The target is a RiboL-PSP-HEPN domain-containing protein from Pseudomonadota: MTDERLRIPIDDPYLHALGLAIVAFARLEWNASYCCERLEPGYIATIEPRRKTAGKIASDLVKMVAAVTDPVLRGAIAEPADEFKALVEDRNGLLHGKPATALNGDQRLFRGGHEWSIPEVNELADAFVRTSLKLNALLYNELAAL

Starting antibody Fv, numbered sequentially along each chain: VH: QVQLQQPGTDLVKPGASVKLSCKASGYTSTFLFMHWVKQRPGQGLEWIGNIILKKDRVNQNEKFKNKATLTVDKSSSTAYMHLSSLTSEDSAVYYCAIDIRALDYWGQGTTLTVSS VL: DIVMTQSQKFMSTSVGDRVSVTCKASQNIEYLVAWYQQKPGQSPKALIYSLSKRFSGVPDRFTGSGSGTDFTLTISDVQSEDLTEYFCEQTLSRPYTFGGGTKLEIK

The two are predicted to dock like this:
Amino acid sequence: MTDERLRIPIDDPYLHALGLAIVAFARLEWNASYCCERLEPGYIATIEPRRKTAGKIASDLVKMVAAVTDPVLRGAIAEPADEFKALVEDRNGLLHGKPATALNGDQRLFRGGHEWSIPEVNELADAFVRTSLKLNALLYNELAAL
Amino acid sequence: QVQLQQPGTDLVKPGASVKLSCKASGYTSTFLFMHWVKQRPGQGLEWIGNIILKKDRVNQNEKFKNKATLTVDKSSSTAYMHLSSLTSEDSAVYYCAIDIRALDYWGQGTTLTVSS
Amino acid sequence: DIVMTQSQKFMSTSVGDRVSVTCKASQNIEYLVAWYQQKPGQSPKALIYSLSKRFSGVPDRFTGSGSGTDFTLTISDVQSEDLTEYFCEQTLSRPYTFGGGTKLEIK
Repeated sequence: MTDERLRIPIDDPYLHALGLAIVAFARLEWNASYCCERLEPGYIATIEPRRKTAGKIASDLVKMVAAVTDPVLRGAIAEPADEFKALVEDRNGLLHGKPATALNGDQRLFRGGHEWSIPEVNELADAFVRTSLKLNALLYNELAAL
Repeated sequence: QVQLQQPGTDLVKPGASVKLSCKASGYTSTFLFMHWVKQRPGQGLEWIGNIILKKDRVNQNEKFKNKATLTVDKSSSTAYMHLSSLTSEDSAVYYCAIDIRALDYWGQGTTLTVSS
Repeated sequence: DIVMTQSQKFMSTSVGDRVSVTCKASQNIEYLVAWYQQKPGQSPKALIYSLSKRFSGVPDRFTGSGSGTDFTLTISDVQSEDLTEYFCEQTLSRPYTFGGGTKLEIK
């Protein structure tokens, strides 16, 4: 019995790093979606029917923040919203990475000739977690009364 | 690996302006925050603000809103901080730092001396 | 602004000791605290992020702990190169703020 998913071998540490990044991004995306919901009630119900991507959710959040009239509230949300939008670009760069053999012989994903190494994947996952926590904190503070 | 290059020193007169630079290299991310941090002699660290290198979006400590202006040249990956109306209070080491998880990578700092 | 307080500006220790540098936030910052080391004439070096995670190349003798508002950087088996200054930082919200610093000195 041959598992065709393993036809080209890939090391468990790399799969672990990729898996953590995927889960961390999912939590980030959903915290961003909840921020959208607080700013525009009913937003989450639009995601599946309108097939909204993480990129669309990020663009929507940035537009909602720009429309906030209270400058203190707008300032608090703007940075983590911009962080989320830019991190979607890096998530896409990882997921659309070109598989190739790195110099040490390992299978890795590449972006424009540059390797997504385990340390870089882990750095990206940590950035997802930090931005997720910033957005989550807004839900209990600046956005709590909405 | 991320590297940050800053000029080592600058000497200026009171009332003048200066533009400090920080050149970033060795990164793959399209999104990095470049932070500026002030340290006066014998004192702690003070956050001035940040700029997103690829997006030219600035977030700034309100304490510095009339002192510092942050910009970036995206094509050269060089961040700039313009300090205006210099006084002796502006004499300090100014660091740039790249924020991924915290301030992961630091420049060597530029020592600014404001004196007559 | 979130105030980060390092109540001890100086601490005396000896090579081989275990020492703890404390930092208190004026409000809950979750676990978004970082620690930096700064040797004289050098830029800060990142040690710890997100409460307890070490940056690459940071020795195991450096550990971060705490919760909410009370944070500790512990150095076990202090080495002579560790006798320098340490800063905490909150990374939750703007303006990002640093503790005033704690210098470790020879006893």

Every structure and binding change here was predicted by computer; none was measured.

The first mutant combined heavy R101V (CDR-H3) with light Y49V (framework) and Y96N (CDR-L3). Heavy Arg101 had formed a salt bridge with target Glu123, light Tyr49 had hydrogen-bonded to target Asp126, and light Tyr96 to target Glu79 and Lys134. Predicted affinity fell, and no reliable pose emerged. Valine cannot make such bonds and asparagine has less reach, which probably explains the loss.

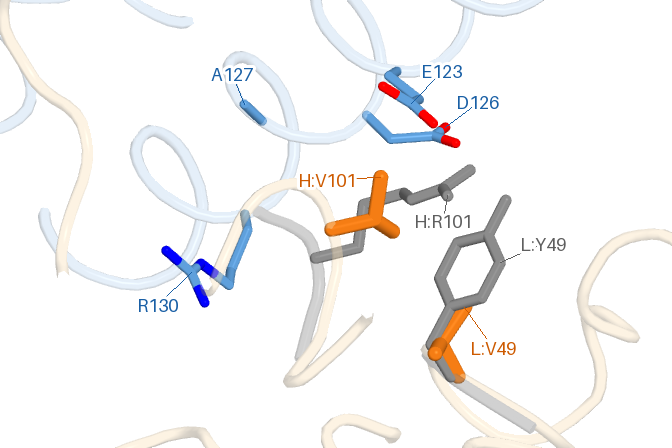
Heavy R101V and light Y49V overlaid on the earlier pose near target Glu123 and Asp126, with old side chains gray, new ones orange and target residues blue. Only one of the repeated predictions is pictured each time, with dashes for its possible hydrogen bonds; only those that persist from model to model count as bonds in the text.

Heavy F31M, N59R and I100N altered one residue in each heavy CDR. These had rested against target Ala86, Glu79 and Glu123, respectively. The mutant came out behind in the prediction. Its placement was uncertain, leaving no contacts to explain why.

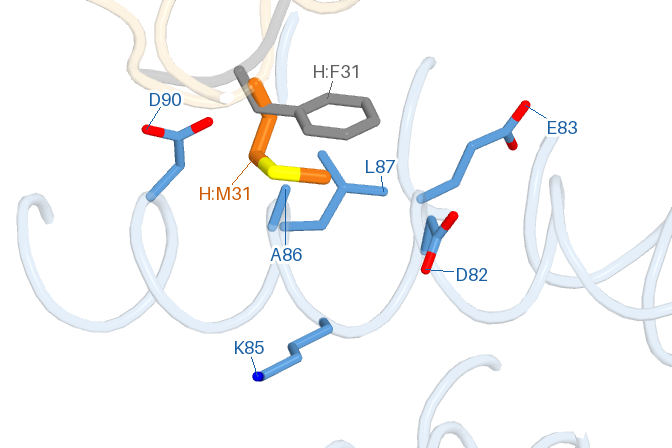
Heavy F31M overlaid on the earlier pose near target Ala86 and Leu87.

Next came heavy R57Y (CDR-H2), D99G and I100L. Heavy Arg57 had paired with target Asp82 and heavy Asp99 with target Arg130, while heavy Ile100 touched target Glu123. This was a poorer predicted binder, without a dependable pose. Giving up both salt bridges together may have been costly.

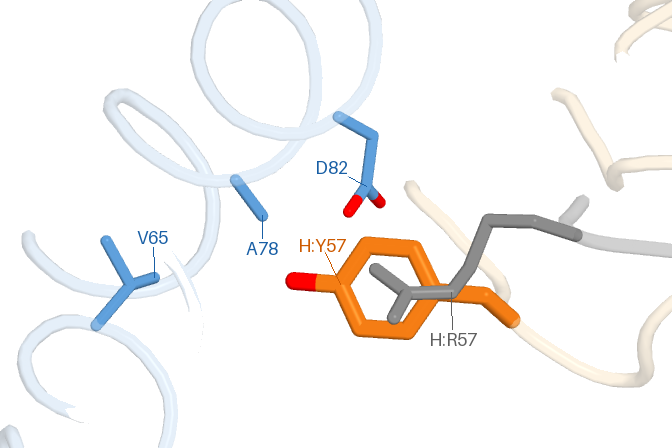
Heavy R57Y beside target Ala78 and Asp82.

Heavy F31A alone removed the CDR-H1 ring that lay on target Ala86. Predicted affinity rose sharply, making this the best design so far. The alanine fitted against target Ala86 and Leu87, and its backbone hydrogen-bonded to target Asp90. Neighboring heavy Thr30 gained packing on target Ala86 and Glu89. The ring had apparently held the loop away from the helix.

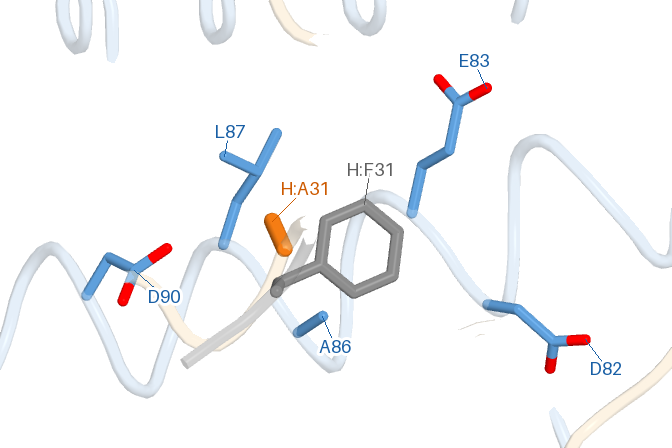
Heavy F31A near target Ala86, Leu87 and Asp90.

On that background, heavy A31K and N59K were combined with light L32D (CDR-L1). Besides the new alanine, this replaced heavy Asn59, which contacted target Glu79, and light Leu32, which lay on target Arg130 and Leu133. The predicted effect was strongly negative, and the pose was unresolved. Lysine plausibly crowded the alanine's site, and aspartate would suit the greasy target Leu133 poorly.

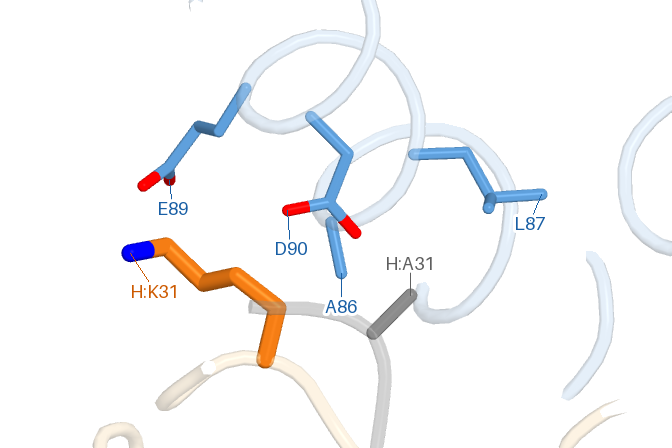
Heavy A31K overlaid on the earlier pose near target Ala86, Leu87 and Asp90.

Another mutant carried heavy S29F, I52L and A102G. Heavy Ser29 had hydrogen-bonded to target Asp90, heavy Ile52 had packed against target Asp82, and heavy Ala102 only grazed target Arg130. It came out ahead in the prediction and became the best design so far. The phenylalanine spread across target Asp90, Trp116, Glu120, Glu123 and Leu124, while the leucine touched target Ala86. Covering that partly hydrophobic patch was the likeliest benefit, though it was not tested alone.

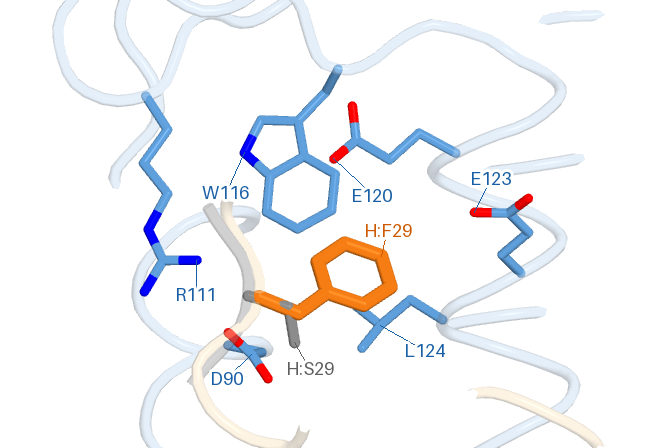
Heavy S29F among target Asp90, Trp116 and Leu124.

Heavy F29I then replaced that ring, alongside heavy D99N at the salt bridge to target Arg130 and light Y31F at a contact with target Leu133. Predicted affinity fell steeply. The isoleucine no longer packed on target Asp90 or Glu120, the asparagine offered target Arg130 only a neutral hydrogen bond, and light Phe31 made no lasting contact. Any of these losses could have mattered.

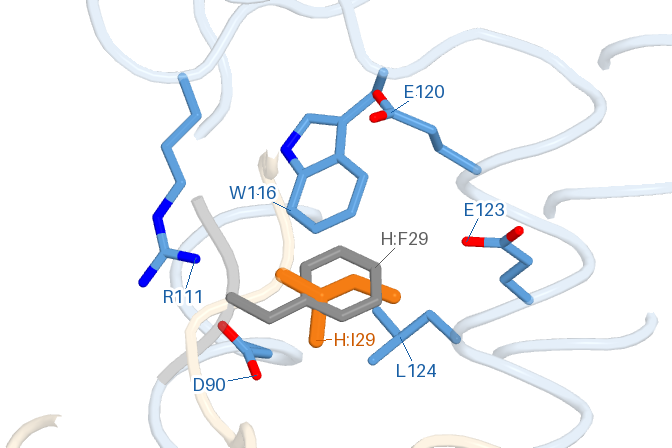
Heavy F29I near target Asp90, Trp116 and Leu124.

Heavy F33W and R57S came with light R94V. Heavy Phe33 had touched target Glu83, heavy Arg57 had paired with target Asp82, and light Arg94 had bonded to the backbone of target Gly75. The predicted effect was positive, so all three joined the best design so far. Tryptophan covered target Glu79, Asp82 and Glu83, hydrogen-bonding to the last. Serine hydrogen-bonded to target Asp82, and valine met target Glu79. The larger ring, with its NH donor, may have outweighed the lost salt bridge.

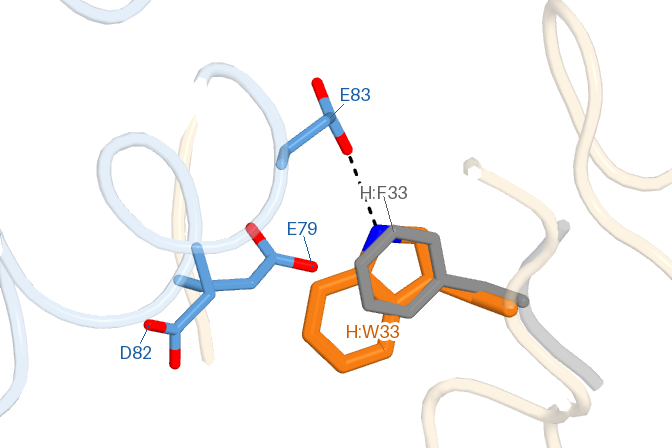
Heavy F33W beside target Glu79, Asp82 and Glu83.

Heavy A31K was next combined with heavy L52V and light L92M. Heavy Ala31 sat against target Ala86 and Leu87, whereas heavy Leu52 merely brushed target Asp82 and Ala86, and light Leu92 the area around target Lys134. This was a much poorer predicted binder, with no trustworthy pose. Since the leucines made little contact, crowding by lysine was again the main suspect.

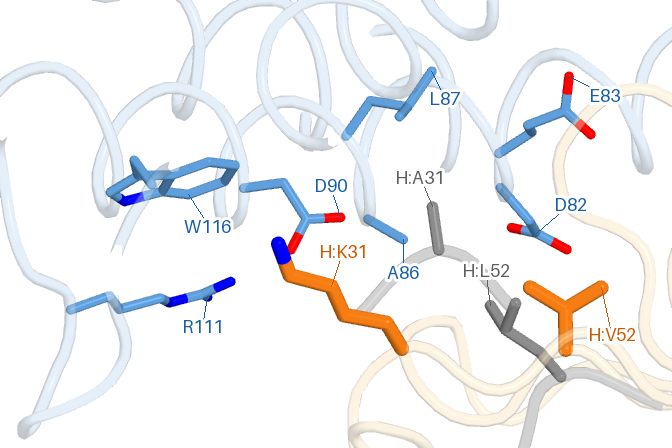
Heavy A31K and L52V overlaid on the earlier pose near target Asp82, Ala86 and Leu87.

Heavy F29Y, W33H and R101Y changed the ring on target Trp116, the ring on target Glu79 to Glu83, and the arginine now bridging target Glu123 and Asp126. The mutant came out far behind in the prediction. Heavy Tyr29 hydrogen-bonded to target Glu120 but left Glu123 and Leu124, and heavy His33 retained only target Glu83. Heavy Tyr101 reached toward target Leu87 and Asp90. Losing the salt bridges and the tryptophan's coverage probably outweighed the new bonds.

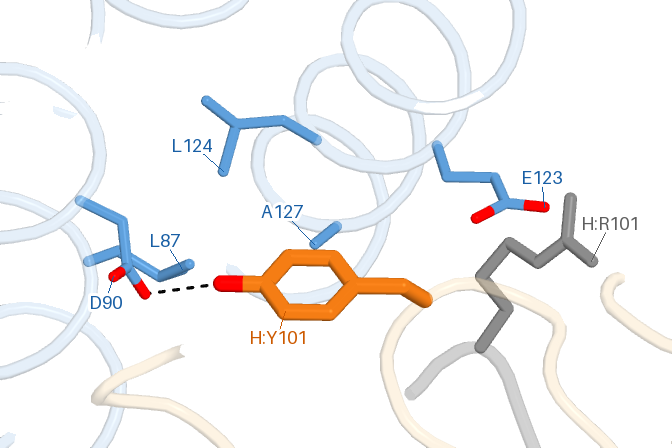
Heavy R101Y near target Leu87, Asp90 and Glu123, with the earlier binder overlaid on the new pose.

Heavy T30A trimmed a threonine that packed on target Ala86 and Glu89 and hydrogen-bonded to target Asp90 and Arg111. Predicted affinity was essentially unchanged, and the threonine stayed. Alanine preserved the backbone bond to target Asp90 and the contact with Glu89, suggesting that the hydroxyl added little.

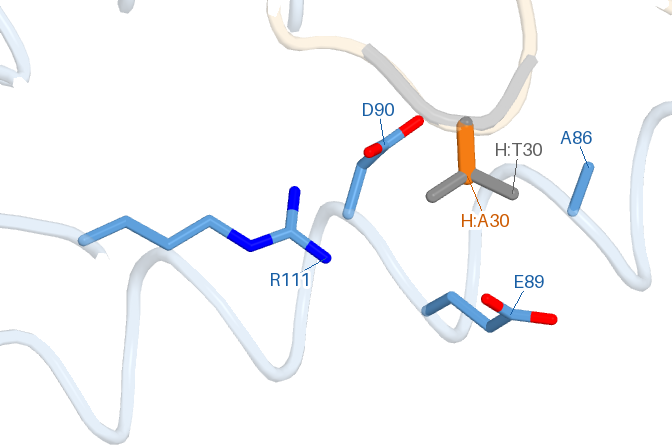
Heavy T30A near target Glu89, Asp90 and Arg111.

Heavy F29M and L52F were tested with light L32I. The original residues lay, respectively, on the target Trp116 patch, loosely near target Asp82 and Ala86, and on target Arg130 and Leu133. The predicted effect was negative. Heavy Phe52 and light Ile32 added packing, but the methionine lost target Glu123, and heavy Thr30 and Trp33 lost contacts too. CDR-H1 may have seated less well.

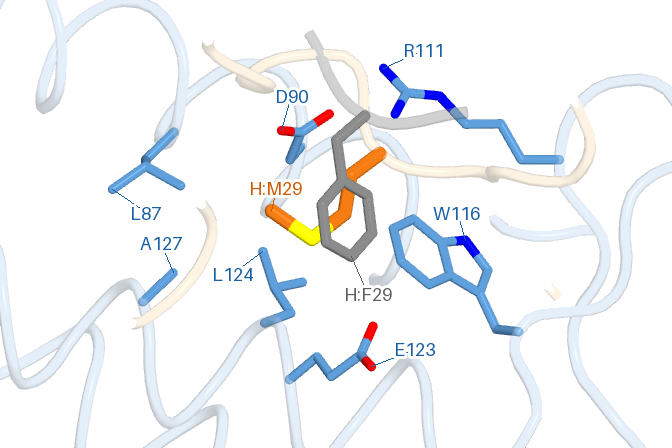
Heavy F29M near target Asp90, Trp116 and Leu124.

The next mutant carried heavy K55T and I100L with light L32D. Heavy Lys55 had formed a salt bridge with target Glu89, heavy Ile100 had skimmed target Glu123, Ala127 and Arg130, and light Leu32 had packed on target Arg130 and Leu133. Predicted affinity fell a long way, and no convincing pose remained. Both the missing charge pair and a carboxylate beside target Leu133 were plausible causes.

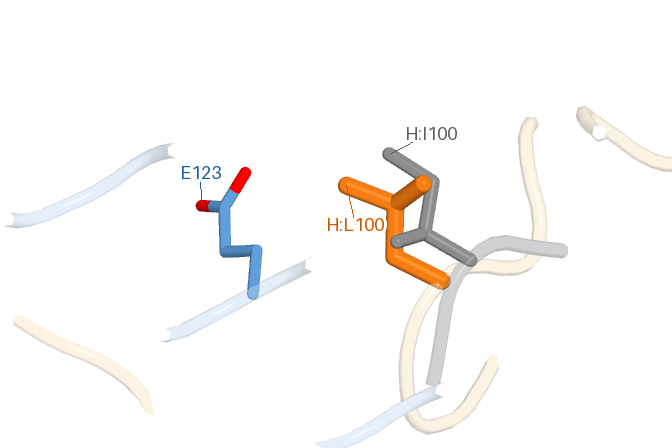
Heavy I100L beside target Glu123.

Heavy F29Y was then joined by heavy L103P and light Y31I. Heavy Phe29 covered the target Trp116 patch, heavy Leu103 had no persistent contact, and light Tyr31 touched target Leu133. This was a better predicted binder and became the best design so far. Heavy Tyr29 kept the ring's packing and added hydrogen bonds to target Glu123 and the Glu120 backbone. Light Ile31 still met target Leu133. The proline stayed off the target but may have shaped CDR-H3, since heavy Ile100 now packed on target Glu123 and Ala127. The earlier loss with F29Y therefore probably reflected its companion mutations.

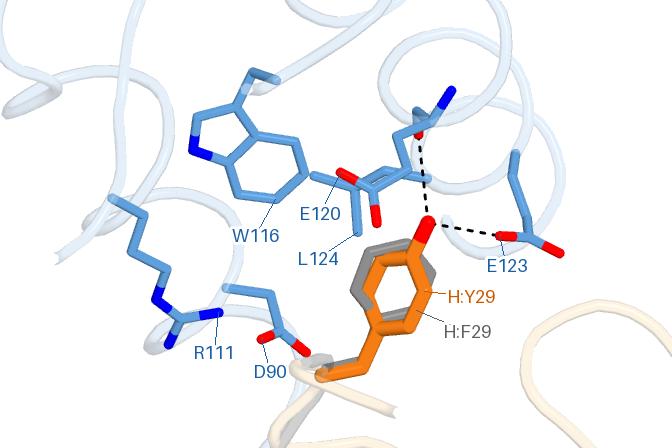
Heavy F29Y among target Trp116, Glu120 and Glu123.

Heavy L52P and R101Y, with light L32A, replaced a leucine on target Asp82, the arginine bridging target Glu123 and Asp126, and a leucine on target Arg130 and Leu133. The mutant came out far behind in the prediction and could not be placed reliably. Losing the arginine's charge was one likely cause, although proline could also have distorted CDR-H2.

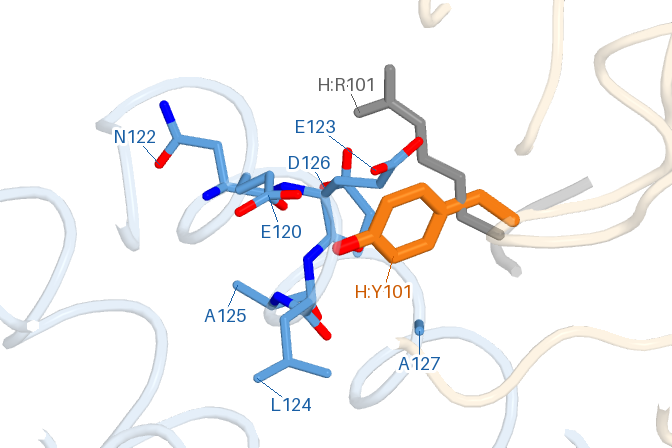
Heavy R101Y overlaid on the earlier pose near target Glu123 and Asp126.

Heavy T30V and S57N came with light T91Y. Heavy Thr30 bonded to target Asp90 and Arg111, heavy Ser57 rested on target Asp82, and light Thr91 hardly reached target Lys134. The predicted effect was neutral, and none was kept. Valine retained the backbone bond to target Asp90, asparagine hydrogen-bonded to target Asp82, and tyrosine touched target Arg130. These positions seemed tolerant, unless gains and losses canceled.

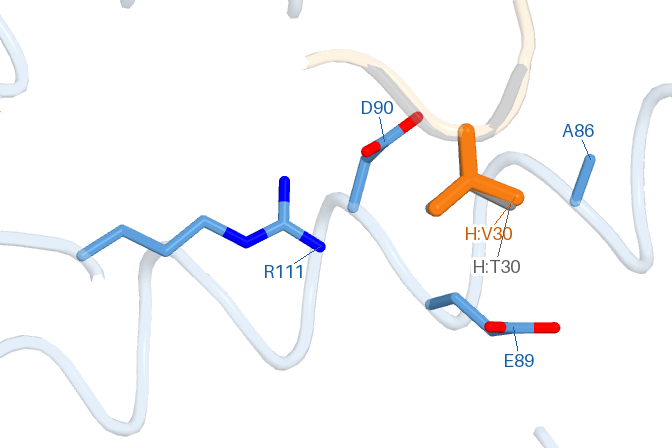
Heavy T30V near target Ala86, Glu89 and Asp90.

Heavy A31L was combined with light T91S and L92V. Heavy Ala31 sat on target Ala86 and Leu87, light Thr91 grazed target Lys134, and light Leu92 now packed on target Lys134 and Ala137. Predicted affinity fell. Heavy Leu31 added contact with target Glu83, but light Val92 loosened, light Ser91 remained marginal, and heavy Ile100 lost target Ala127. Extra bulk in CDR-H1, thinner CDR-L3 packing, or both may have been responsible.

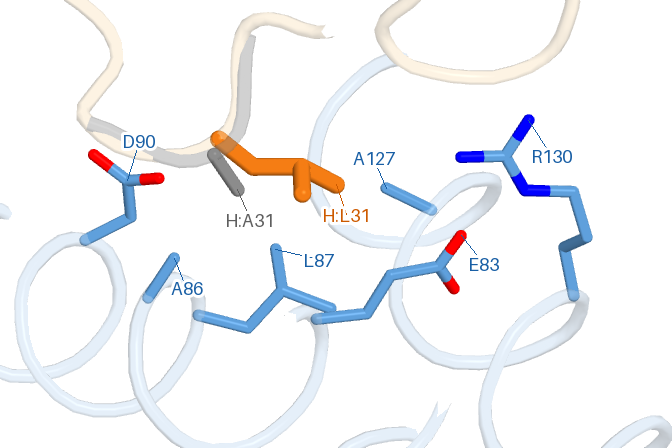
Heavy A31L near target Glu83, Ala86 and Leu87.

The best design overall carried heavy S29Y, F31A, F33W, I52L, R57S, A102G and L103P with light Y31I and R94V. It was a far better predicted binder than the start, with a confidently modeled interface: VH: QVQLQQPGTDLVKPGASVKLSCKASGYTYTALWMHWVKQRPGQGLEWIGNILLKKDSVNQNEKFKNKATLTVDKSSSTAYMHLSSLTSEDSAVYYCAIDIRGPDYWGQGTTLTVSS VL: DIVMTQSQKFMSTSVGDRVSVTCKASQNIEILVAWYQQKPGQSPKALIYSLSKRFSGVPDRFTGSGSGTDFTLTISDVQSEDLTEYFCEQTLSVPYTFGGGTKLEIK

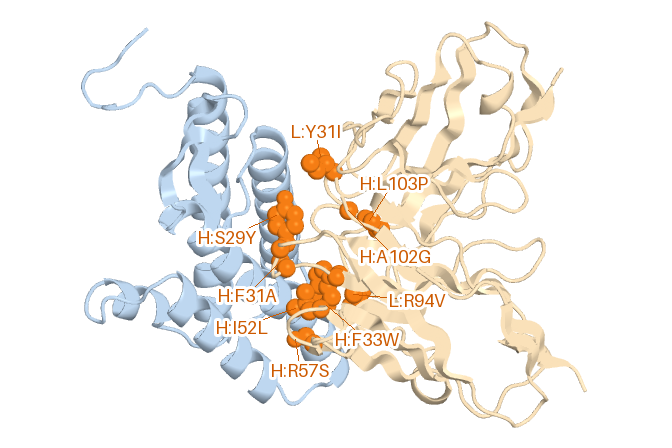
The final complex, with the target pale blue, the binder pale orange and mutated side chains as orange spheres.

Against this target, the predictions favored a small residue at heavy 31, letting the CDR-H1 backbone reach target Asp90; alanine there was the only gain traced to a single mutation. They also favored an aromatic ring at heavy 29 over target Trp116 and Leu124, with tyrosine adding hydrogen bonds, and tryptophan at heavy 33 against target Glu79 and Glu83. Heavy 30 tolerated other small side chains.

The favored designs kept heavy Arg101 facing target Glu123 and Asp126, heavy Asp99 facing target Arg130, and heavy Lys55 facing target Glu89. They also retained the hydrogen-bonding light Tyr49 and Tyr96, and hydrophobic light 31 and 32 on target Leu133. Judging mostly from combined mutations, the predictions argued against bulk at heavy 31, aliphatic replacements for the heavy 29 ring, aspartate at light 32, and removal of those salt bridges.